Nanobody design against a Chitinophaga immunity protein

The target was the Immunity protein 40 domain-containing protein from Chitinophaga.

Target sequence: MKLVGFIKELDNYDWASPLCNELGEESNAEELVNNIISYLEKGKLILGWMGYFVDLRTQDPIAPHAFLTDGVWVWPSYYLYYLKMYPQYKLDNSFINYLREKNFVIGEILNEDAILNEFIEKLKN

Starting nanobody, numbered sequentially along the chain: QVQLVESGGGLVQPGGSLRLSCVASGFSSSNVVDNWFRQAPGKEREFVAGVTSWGGWTYYADSVKGRFTVSRDDAKNTVYLQMNSLKPEDTGVYYCKRLRLGTGLSLWGQGTQVTVSS

Folding the sequences together gives this model.
């Protein structure tokens, strides 16, 4: 499984990047962002805890403490929020190329238990 | 006019229930985060419960989890807070806040008073 949209200040994982490293100088095309968000909101919830995530600049609560998948990638619940609220949020080229090959259509998810187990093992690092 | 209007507050005994409503007008219900906050006299405004427009995902402050339920009705552009097993410490003015994604615009309602007294 592959990972996208993690922000170090929110999840505190060693493999995640700080928000400031995830912001570029160029704004993303609105249509592309909308297509990505439409795909991500159809993801399947695989893991959740008590609590919530915030906007790092305002401290507003913005998403439950949860993670989603499409059977190949895993993303945190707050990824959709940050993509929309921060137009200069850097896009992961591997993920975008993957979405384009699928025409932004999420398929049937049959391997959620395997993805969850792999993700839990990743979180231990 | 763009506004949020809370209603449903009142006086209730400990252990009682109330349902608050937050009706939005002039403000789209898509691509938003809706949060409930409360403020007791002499205290800072504190988060209570929230819900996202995508997926209808909910999240709660520890002090209300299991007792309060937040929900949305998109057709009525309304957010609800069902409050059960109310305690005196739940007393305060309850506000809704809506944050619009994309623009970053946010709006507060004017609040509705909830009083829980024996």

All structures and outcomes here were predicted, and none was measured.

Design 1. The edit was T52R in CDR2, where threonine only grazed target I62, A63 and P64. Computed against the starting design, the outcome was strongly negative for binding. The arginine hydrogen-bonded to the backbone of target I62, and binder N31 gained a hydrogen bond to target K84. These gains did not explain the loss; possibly a long, charged side chain was hard to accommodate here.

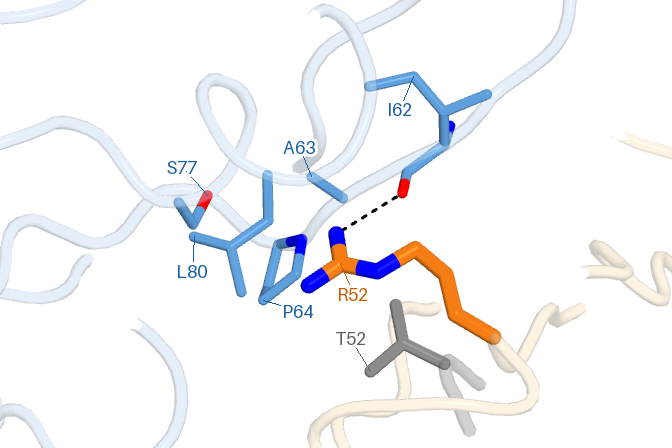
T52R beside target I62, A63, P64, S77 and L80, with the old side chain gray, the new one orange and target residues blue. Only one of the repeated predictions is pictured each time, with dashes for its possible hydrogen bonds; the text goes by what most predictions agree on, which may be fewer bonds.

Design 2. K97E reversed the charge of a CDR3 lysine that formed a salt bridge with target D60. In this variant, predicted recognition of the target was poorer. Binder F37 gained contact with target P61, but the glutamate sat close to D60, probably turning an attraction into a repulsion.

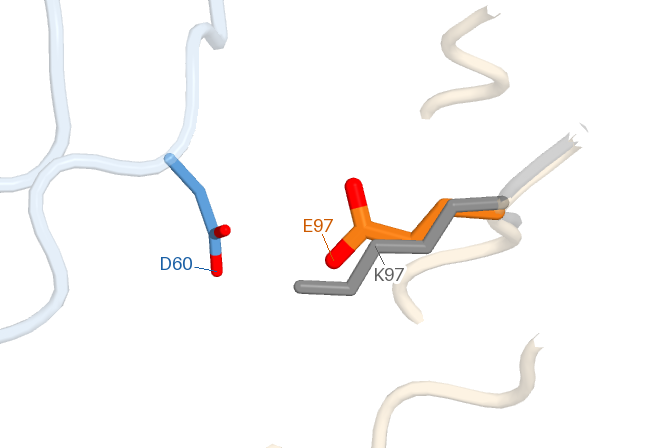
K97E beside target D60.

Design 3. N35D replaced a CDR1 asparagine that hydrogen-bonded to the backbone of target P61. Once the edit was made, the nanobody was predicted to bind far more loosely. It could not be placed reliably on the target, so no new contacts could be read. One plausible cause was the added negative charge near target D60.

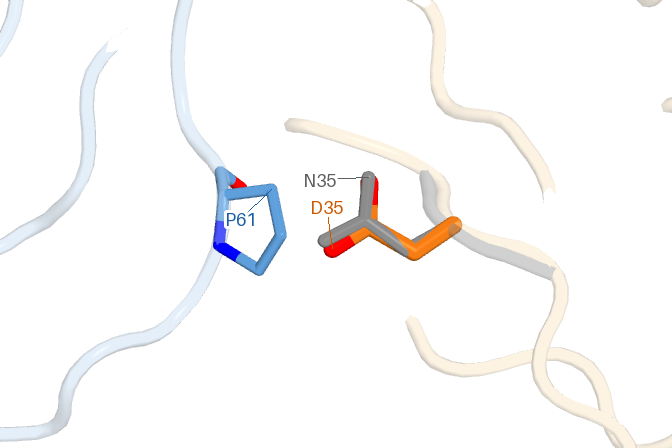
N35D laid onto the earlier design's pose, with target P61.

Design 4. Y59K and L101Q were made together. In CDR2, Y59 lay against target Y52 and the stretch from P61 to P64; in CDR3, L101 touched target Y81, K84 and M85. The pair was expected to leave the nanobody binding much less tightly, and the starting design remained the running best. No dependable bound arrangement emerged. Both edits put polar groups in place of hydrophobic packing surfaces, but their effects could not be separated.

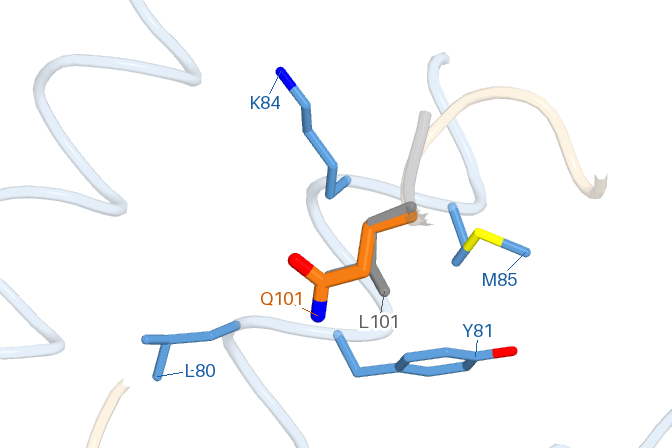
L101Q superimposed on the earlier design's pose, with target L80, Y81, K84 and M85.

Design 5. G102W put tryptophan in place of a CDR3 glycine that scarcely reached target K84 and M85. Computed against the running best, the outcome was positive for binding, and the edit was kept. The indole rested on target E30, V33 and K84, while binder N31 gained a hydrogen bond to K84. The large ring probably helped by covering helical surface that glycine had left open.

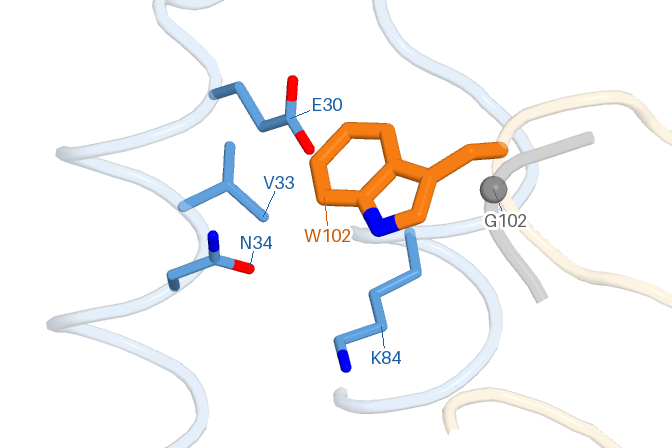
G102W with target E30, V33, N34 and K84.

Design 6. W54Y and G55A changed neighbouring CDR2 residues. W54 had rested on target L80 and Y81, and G55 had brushed target E41. In this variant, predicted recognition was better, and both edits joined G102W in the running best. Y54 kept the packing and added a hydrogen bond to the backbone of target I62, the A55 backbone hydrogen-bonded to E41, and binder W102 reached target P87. The loop may have seated better, though neither edit could be credited alone.

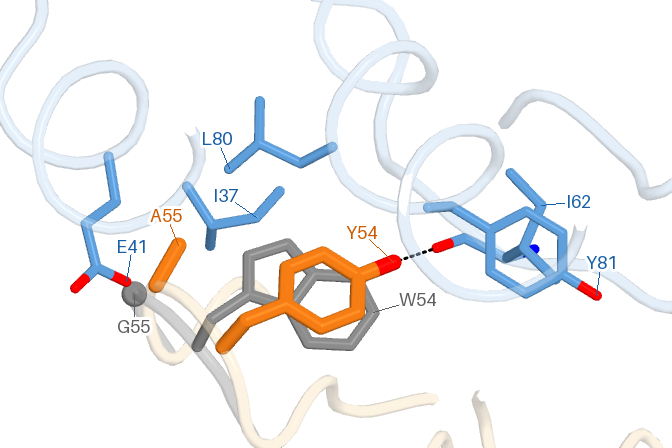
W54Y and G55A with target I37, E41, I62, L80 and Y81.

Design 7. Y54I and Y59R replaced two CDR2 tyrosines. Y54 contacted target I62, L80 and Y81, while Y59 covered target Y52 and P61 to P64 and hydrogen-bonded to the P61 backbone. With both edits in place, modelled binding was far looser, and they were dropped. The complex was too uncertain to show contacts. Losing two rings and their hydrogen bonds was a likely cause, with each edit's share unknown.

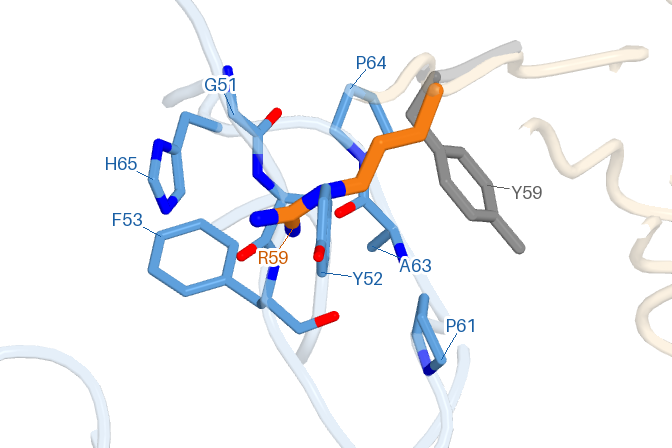
Y59R laid onto the earlier design's pose, with target residues including Y52, P61, A63 and P64.

Design 8. R100Y changed a CDR3 arginine that had only marginal contact with target M85. By prediction, it left the nanobody binding about as tightly, and it was not kept. The tyrosine also hardly met M85, suggesting that this side chain lay largely outside the interface.

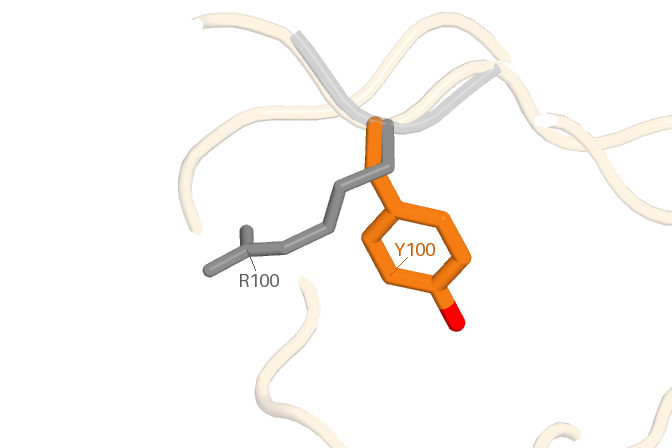
R100Y, with no target residue close enough to draw.

Design 9. N35I replaced the asparagine bonded to the backbone of target P61 with a nonpolar residue. Computed against the running best, the outcome was roughly flat for binding, and N35 stayed. Isoleucine only skimmed target D60 and P61; binder Y54 lost its hydrogen bond to target I62, and binder Y59 its contact with target Y52. The N35 hydrogen bond thus seemed dispensable, pointing to charge as the trouble with N35D.

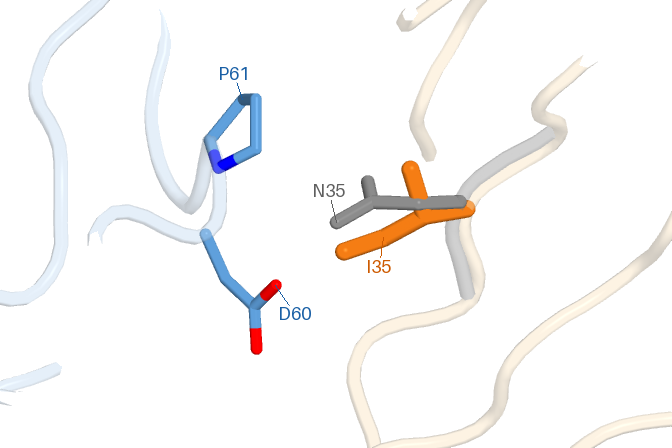
N35I beside target D60 and P61.

Design 10. L101I exchanged the leucine lying against target Y81 and K84 for its isomer. In this variant, predicted recognition was poorer, and leucine was retained. Isoleucine touched target K84 and M85, while binder L99 moved from target D60 to Y81 and M85. Binder W102 lost a backbone-to-backbone hydrogen bond with K84 and its contact with target P87. Branching closer to the main chain may have displaced the surrounding loop.

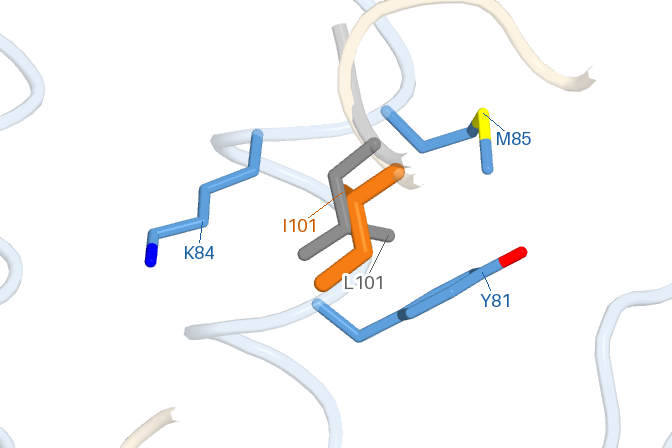
L101I with target Y81, K84 and M85.

Design 11. Y54L was paired with G104V. Y54 touched target L80 and Y81 and bonded to the I62 backbone, while G104 in CDR3 just reached target M85. Once both edits were made, the nanobody was predicted to bind much as before, so neither was carried forward. L54 met target I37, L80 and K84, V104 leaned on M85, and binder N31 lost its hydrogen bond to K84. Position 54 appeared to tolerate a nonaromatic hydrophobe, although opposing effects of the two edits could have cancelled.

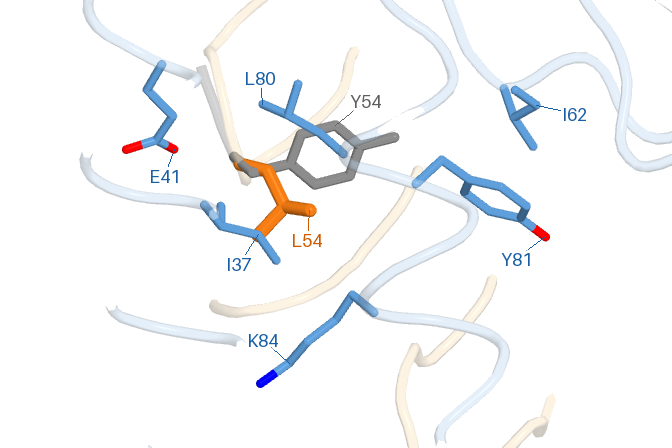
Y54L with target I37, E41, I62, L80, Y81 and K84.

Design 12. Y59V shortened the side chain that spanned target Y52 and P61 to P64 and bonded to the P61 backbone. The edit was expected to leave binding much weaker, and it was discarded. Valine retained target Y52, A63 and P64 but lost P61, I62 and the hydrogen bond. Binder W57 picked up A63, and binder L99 again shifted from target D60 to Y81 and M85. The site apparently needed tyrosine's reach, consistent with designs 4 and 7.

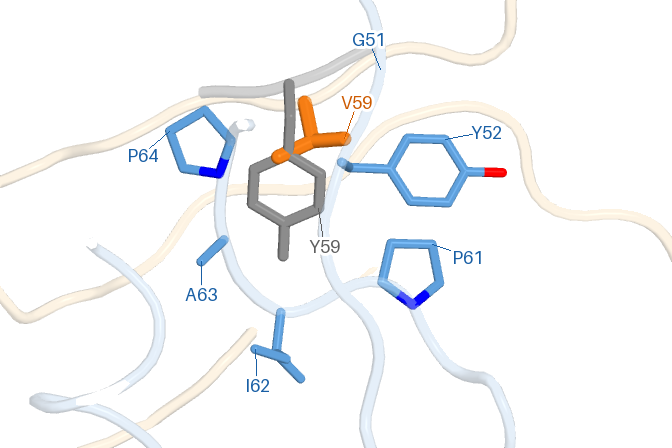
Y59V with target G51, Y52 and P61 to P64.

Design 13. L99G removed a CDR3 side chain that lay against target D60. Computed against the running best, the outcome was negative for binding, and L99 stayed. Glycine made no consistent contact with the target. Lost packing and a more flexible loop could both have contributed.

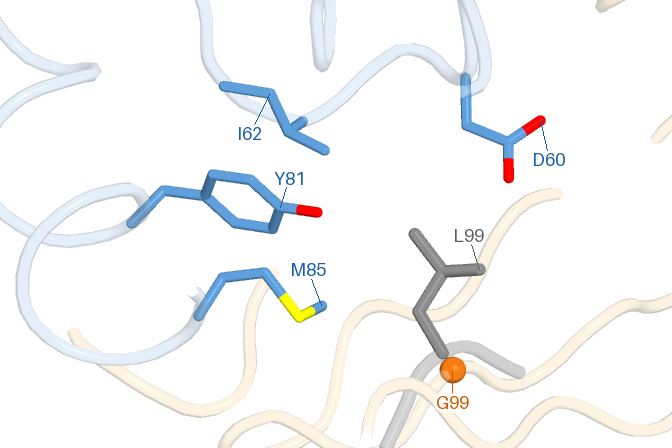
L99G with target D60, I62, Y81 and M85.

Design 14. K97R substituted arginine for the lysine paired with target D60. In this variant, predicted recognition was essentially intact, and the running best was unchanged. Arginine formed the same salt bridge. Taken with K97E, this suggested that positive charge mattered more than the shape of the group carrying it.

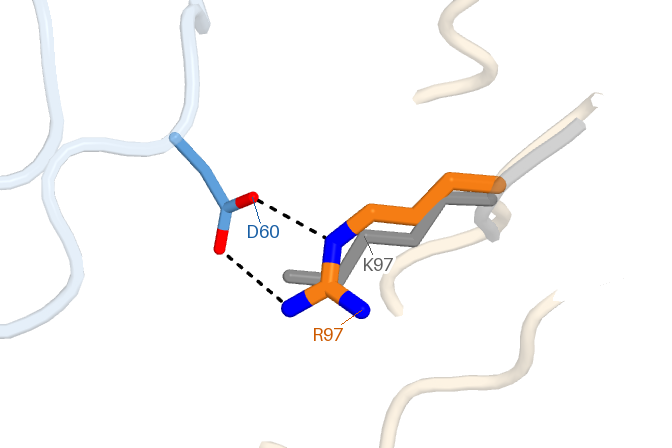
K97R beside target D60.

Design 15. N31F replaced a CDR1 asparagine that touched and hydrogen-bonded to target K84. Once the edit was made, the nanobody was predicted to bind more tightly, and this became the running best. The ring lay across target N34, I37 and K84, while binder Y54 lost its bond to target I62 and its contact with target Y81. Broader packing on the helices probably outweighed the lost hydrogen bonds.

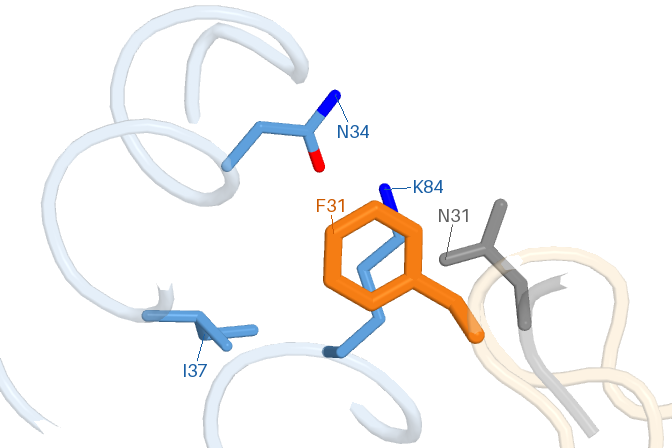
N31F with target N34, I37 and K84.

Design 16. L101I was tried with F31 present, where the leucine contacted target Y81, K84 and M85. By prediction, the edit left the nanobody binding far less tightly, and it was dropped. Isoleucine kept all three contacts and binder Y54 regained Y81, but binder F31 lost target N34, and binder W102 again lost target P87 and its backbone bond to K84. As in design 10, the cost seemed to come from disturbing other binder residues.

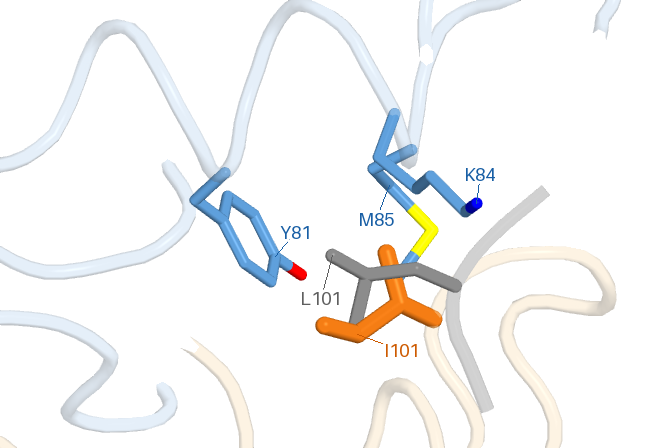
L101I beside target Y81, K84 and M85.

The best design overall was design 15, carrying N31F, W54Y, G55A and G102W. It was predicted to bind far better than the start, with a confidently modelled interface.

Final sequence: QVQLVESGGGLVQPGGSLRLSCVASGFSSSFVVDNWFRQAPGKEREFVAGVTSYAGWTYYADSVKGRFTVSRDDAKNTVYLQMNSLKPEDTGVYYCKRLRLWTGLSLWGQGTQVTVSS

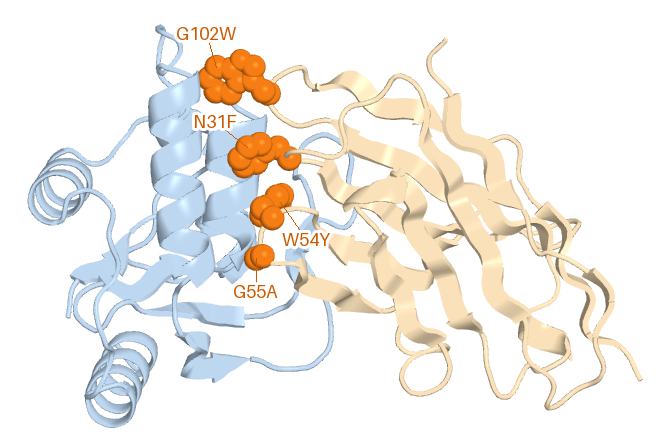
The whole final complex, with the target pale blue, the binder pale orange and side chains that differ from the start as orange spheres.

The predictions favored a binder that held the target's D60 to P64 stretch while covering the nearby helices. Along that stretch, they favored tyrosine at binder position 59, lysine or arginine at 97, and leucine over glycine at 99. Binder V33, F47, W57 and K65 also contacted the target but were never varied.

On the helices, the predictions favored large aromatic side chains at binder positions 31 and 102, with leucine at 101 apparently keeping W102 seated. Tyrosine at 54 and alanine at 55 helped as a pair, and leucine at 54 was tolerated alongside G104V. The edits to avoid were negative charge at 35 or 97, arginine at 52, loss of the tyrosine at 59, glycine at 99, and even the conservative change to isoleucine at 101.